The target is a calcium-binding protein from Pseudomonas, possibly a single domain of it: MATINGNNNANTLTGGAPADTLNGQGGNDTLDGGAGNDLLIGGRGNDTYRFGLGYGADVVDNSGGTNNDVDVIALISINASDIRLYRIGNDLVLTLLASGETLTVSQYFLDADHAIDRTSELNLPIDNR

The starting antibody Fv, numbered sequentially along its heavy (H:) and light (L:) chains, with target residues left unprefixed, is: VH: EVKLEESGAELVRPGASVTLSCAASGYTFTKYNIHWVKQPPVGGLEWIGTLVPQFNDAAYNQNFKGRATLTADKSSSTAYMELRSLTSEDSAVYYCTRIEYYYEDGYYVASLLYWGQGTSVTVSS VL: DIQMTQSPSSLSASLGGKVTITCQSSQDIKNYIGWYQHKPGKGPRLLIHYANRLAPDIPSRFSGSGSGRDYSFSISNLEPEDTATYYCLQLVTYSKTFGAGTKLELK

All structures and effects on binding described here come from computation, not from experiment.

The first mutant, H:T50R+H:A59R, ranks far worse than the starting sequence. In CDR-H2, H:A59 packs against L97 and H:T50 grazes the same leucine. The mutant cannot be placed reliably on the target, plausibly because long, positive side chains suit neither this hydrophobic spot nor the nearby R84.

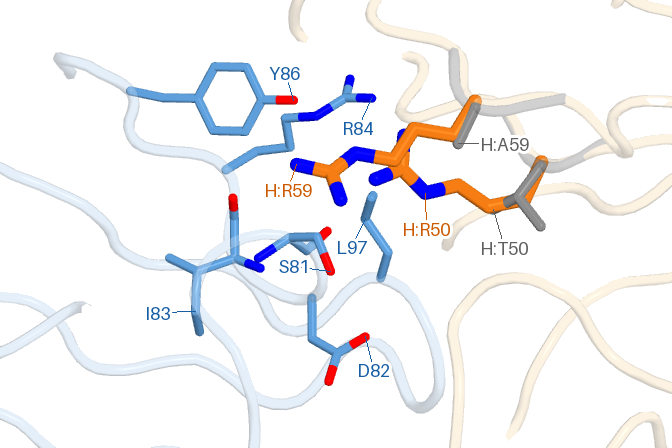
H:T50R+H:A59R overlaid on the parent pose near R84, Y86 and L97, with old side chains gray, new ones orange and target residues blue. In every panel, a dashed line is a polar contact in that particular model; the text follows the consensus of the predictions, so the two can differ.

H:I99V+L:T93S underperforms badly in silico. H:I99 in CDR-H3 rests against S99, while L:T93 in CDR-L3 only brushes D82 and A98. Each mutation removes just a methyl group, yet no dependable pose remains. Lost packing may contribute, but the contacts hardly explain so large a drop.

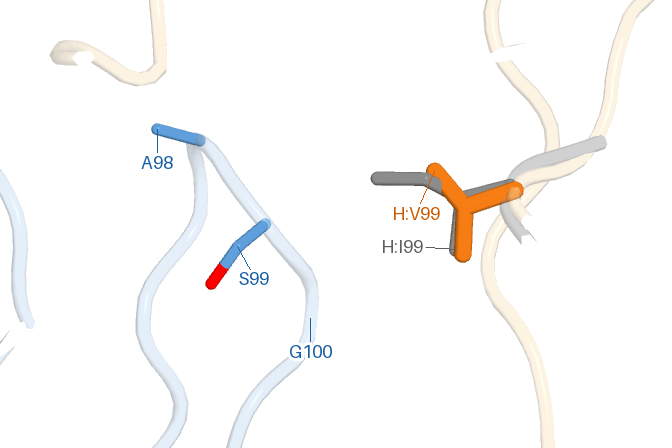
H:I99V overlaid on the parent pose beside A98, S99 and G100.

With L:L91I+L:V92L, the modelled interface improves, and this becomes the parent sequence. Before the change, L:L91 lightly touches A98 and L:V92 packs against L53; afterwards, neither CDR-L3 position keeps a consistent contact. Direct contacts therefore do not account for the gain, which might reflect a change in how the loop sits.

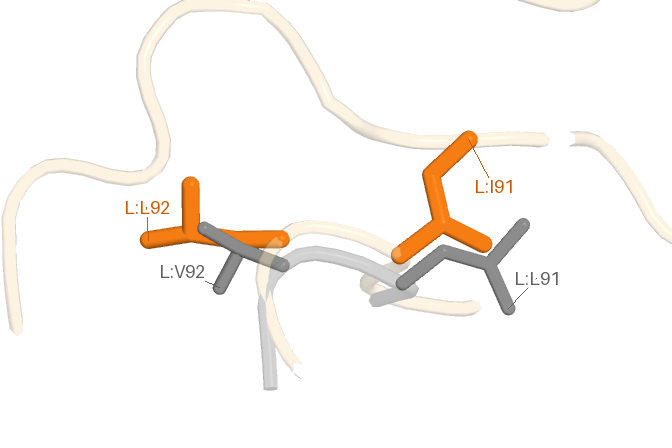
L:L91I+L:V92L, with the old binder overlaid on the new pose and no target residue close enough to draw.

H:N33D+H:D57W is predicted to diminish binding sharply. In the parent, H:D57 of CDR-H2 hydrogen-bonds to Y86 and packs against it, while H:N33 of CDR-H1 skims L96, L97 and G100. The mutant has no trustworthy pose. Tryptophan cannot accept a hydrogen bond as aspartate does, and a new charge beside leucines may also be costly.

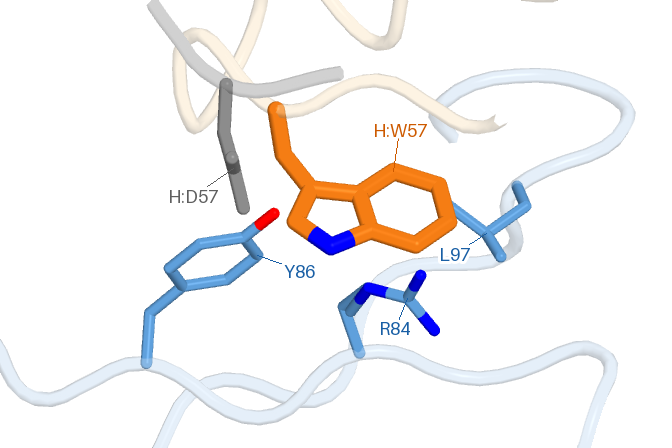
H:D57W overlaid on the parent pose near R84, Y86 and L97.

For H:D57V+H:A59L, predicted binding is greatly reduced, and the complex is no longer modelled with confidence. Valine has no polar group to offer Y86 in place of H:D57. Leucine adds bulk where H:A59 only just reaches R84 and L97. Either the missing hydrogen bond or crowding could be responsible.

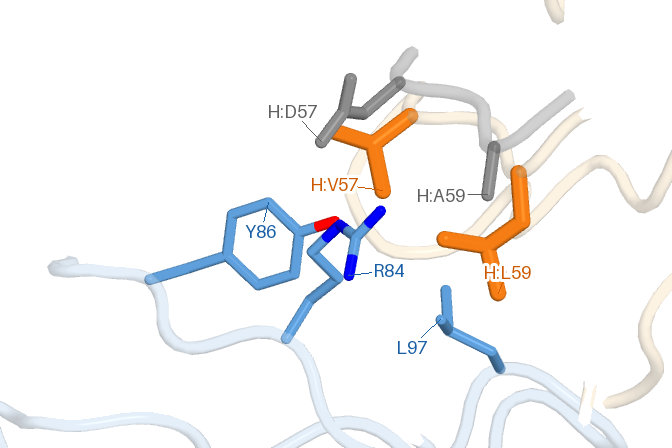
H:D57V+H:A59L overlaid on the parent pose near R84, Y86 and L97.

H:Y107F+L:Y94F ranks far below the parent. H:Y107 in CDR-H3 has no persistent target contact at this stage, whereas L:Y94 in CDR-L3 lies against S81 and L97. Both rings lose their hydroxyl, and the pose becomes uncertain. Neither tyrosine shows a hydrogen bond to the target in the parent, so the cause is unclear.

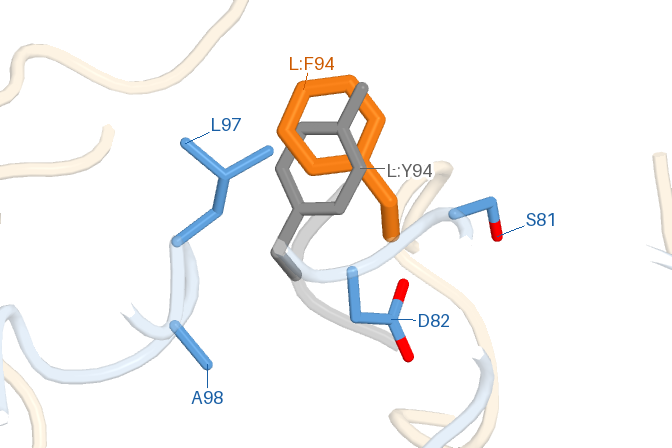
L:Y94F with S81, D82, L97 and A98.

The modelled interface deteriorates severely with H:F55W+L:Y94W. H:F55 in CDR-H2 sits on a hydrophobic patch formed by the strand residues Y86, I88 and V93, and L:Y94 meets S81 and L97. No convincing pose emerges with the larger rings, which suggests that at least one site is sensitive to shape as well as aromatic character.

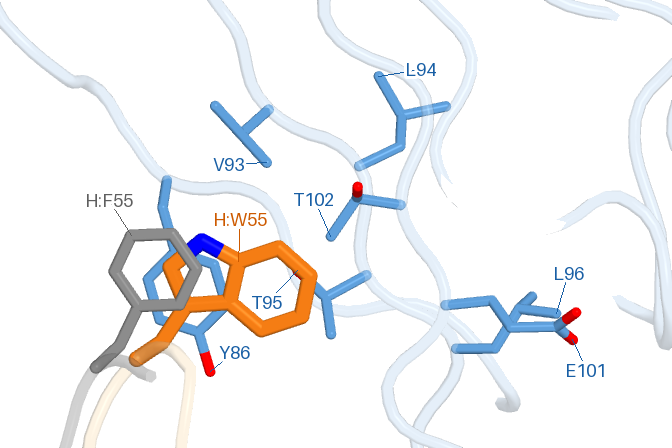
H:F55W overlaid on the parent pose near Y86, V93 and T95.

H:H35V+H:D57Y also ranks far worse, leaving the binder without a credible placement. H:H35 in CDR-H1 makes only glancing contact with L97 and A98. At H:57, tyrosine can still hydrogen-bond, but it is neutral and much longer than the aspartate that engages Y86. That mismatch is a reasonable suspect, though H:H35V may share the blame.

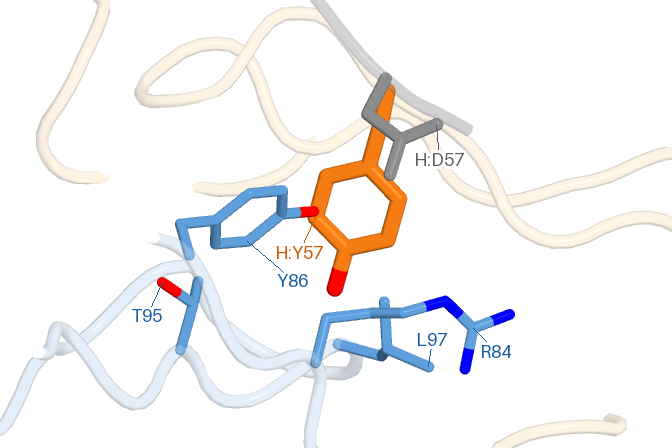
H:D57Y overlaid on the parent pose near R84, Y86, T95 and L97.

L:Y94R on its own is predicted to weaken binding greatly. The ring that packs against S81 and L97 gives way to a flexible, charged chain, and the pose cannot be established, even with the acidic D82 nearby. Here the effect belongs to one position, which appears to need the shape and packing of tyrosine.

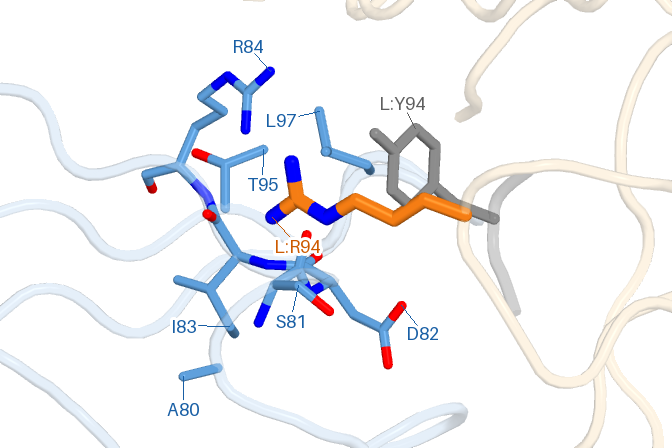
L:Y94R overlaid on the parent pose near S81, D82, R84 and L97.

H:K31H+H:Y101H underperforms the parent in silico. H:Y101 in CDR-H3 packs against S99 and E101; histidine keeps the packing on E101 and hydrogen-bonds to it, but loses S99. In CDR-H1, H:H31 grazes S99 and G100, where lysine had no stable contact. The new hydrogen bond apparently does not repay what is lost, perhaps the coverage of the larger ring.

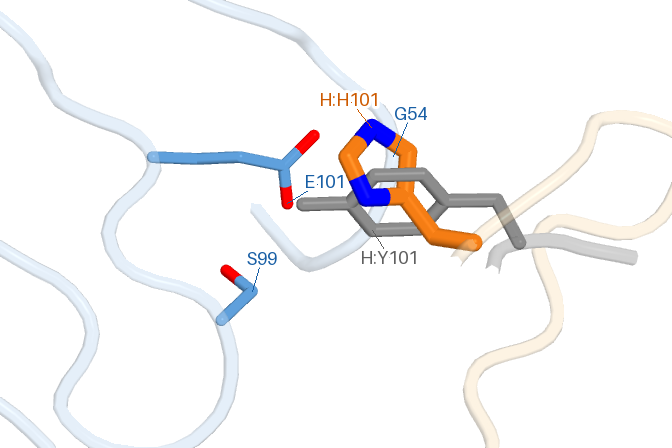
H:Y101H with G54, S99 and E101.

H:N33L+H:Y102F outperforms the parent in silico, and both mutations are carried forward. Where H:N33 only skims L96, L97 and G100, leucine packs against L97 and G100, a sensible match for a largely nonpolar surface. H:102 in CDR-H3 has no lasting target contact with either ring. Elsewhere in that loop, H:Y108 gains a hydrogen bond to the G36 backbone and packs against Y55. The leucine offers the more direct explanation, but its contribution is not isolated.

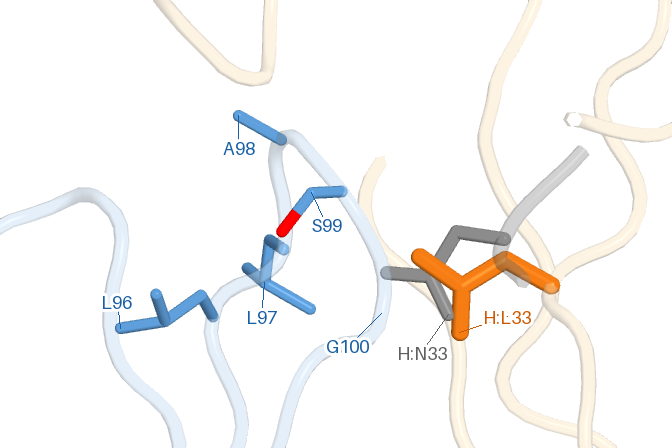
H:N33L beside L96, L97, A98, S99 and G100.

Predicted binding falls steeply with H:F55P+H:D57N, for which no reliable pose is found. Proline removes the ring covering Y86, I88 and V93 and constrains the CDR-H2 backbone. In the current parent, H:D57 forms a salt bridge with R84 as well as engaging Y86; asparagine has a similar shape but lacks the charge. Either loss could matter.

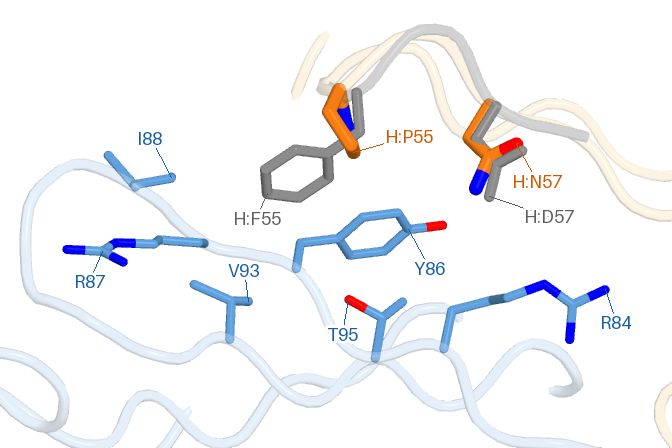
H:F55P+H:D57N overlaid on the parent pose near R84, Y86, I88 and V93.

H:E104Y leaves predicted binding essentially unchanged, so the parent sequence stays. Neither glutamate nor tyrosine at this CDR-H3 position holds a contact with the target. Elsewhere, L:Y94 gains a backbone hydrogen bond with D82, while H:Y107 loses its packing on Y55, shifts that may offset each other.

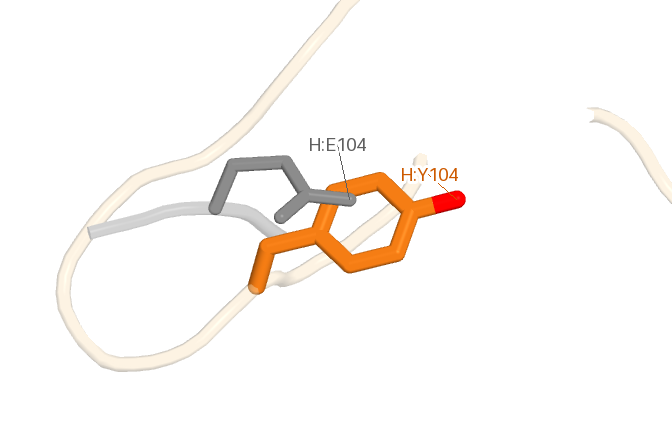
H:E104Y, with no target residue close enough to draw.

H:T50L is predicted to boost binding and is adopted into the parent sequence. Threonine scarcely reaches L97, whereas the longer, nonpolar leucine packs against it. The surroundings adjust: H:L33 shifts from L97 to S99, and L:Y94 gains packing on A98, while the L:K30 hydrogen bond to S77 and the L:Y32 packing on L53 disappear. Better hydrophobic cover of L97 is the likely benefit, consistent with the poor showing of the mutant carrying arginine here.

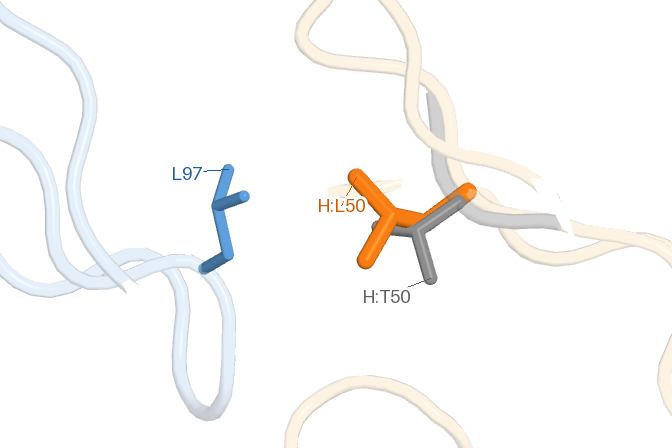
H:T50L next to L97.

The best design overall combines H:N33L+H:T50L+H:Y102F+L:L91I+L:V92L. It ranks far better than the start, and its interface is predicted with moderate confidence.

Its sequence is: VH: EVKLEESGAELVRPGASVTLSCAASGYTFTKYLIHWVKQPPVGGLEWIGLLVPQFNDAAYNQNFKGRATLTADKSSSTAYMELRSLTSEDSAVYYCTRIEYFYEDGYYVASLLYWGQGTSVTVSS VL: DIQMTQSPSSLSASLGGKVTITCQSSQDIKNYIGWYQHKPGKGPRLLIHYANRLAPDIPSRFSGSGSGRDYSFSISNLEPEDTATYYCLQILTYSKTFGAGTKLELK

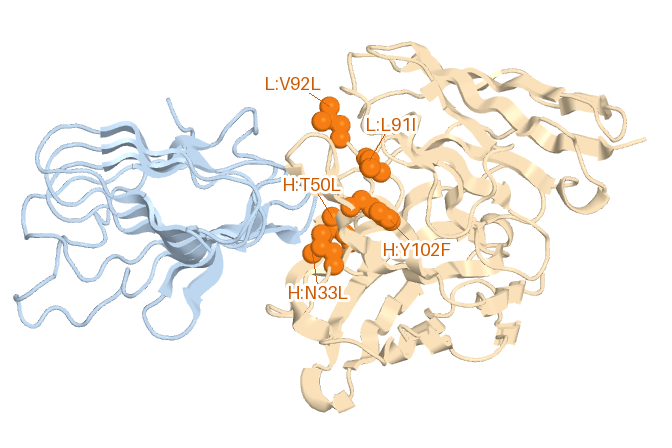
The whole final complex, with the target pale blue, the binder pale orange and the side chains that differ from the start as orange spheres.

On the target's strands, the predictions favor keeping a short, acidic side chain at H:57 to pair with R84 and hydrogen-bond to Y86. Beside it, H:F55 covers Y86, I88 and V93, with H:V52 also packing on Y86. Every mutant altering H:55 or H:57 ranks far worse, although each carries a second mutation.

Along the loop from L97 to G100, the predictions favor nonpolar packing, with leucine at H:50 against L97 and at H:33 against S99 and G100. Tyrosine is preferred at L:94, over D82, L97 and A98, and at H:101, over S99 and E101, while L:K96 hydrogen-bonds to the A98 backbone. Further CDR-H3 tyrosines extend the modelled interface: H:Y103 meets A17 and A35, H:Y107 meets G54 and Y55, and H:Y108 lies across the G36 and Y55 loops, hydrogen-bonding to their backbones.

The predictions argue against replacing L:Y94, most clearly with arginine. More tentatively, since the evidence comes from paired mutations, they disfavor adding charge around L97, enlarging H:A59, trimming H:I99, or changing the size or chemistry of H:F55 and H:D57.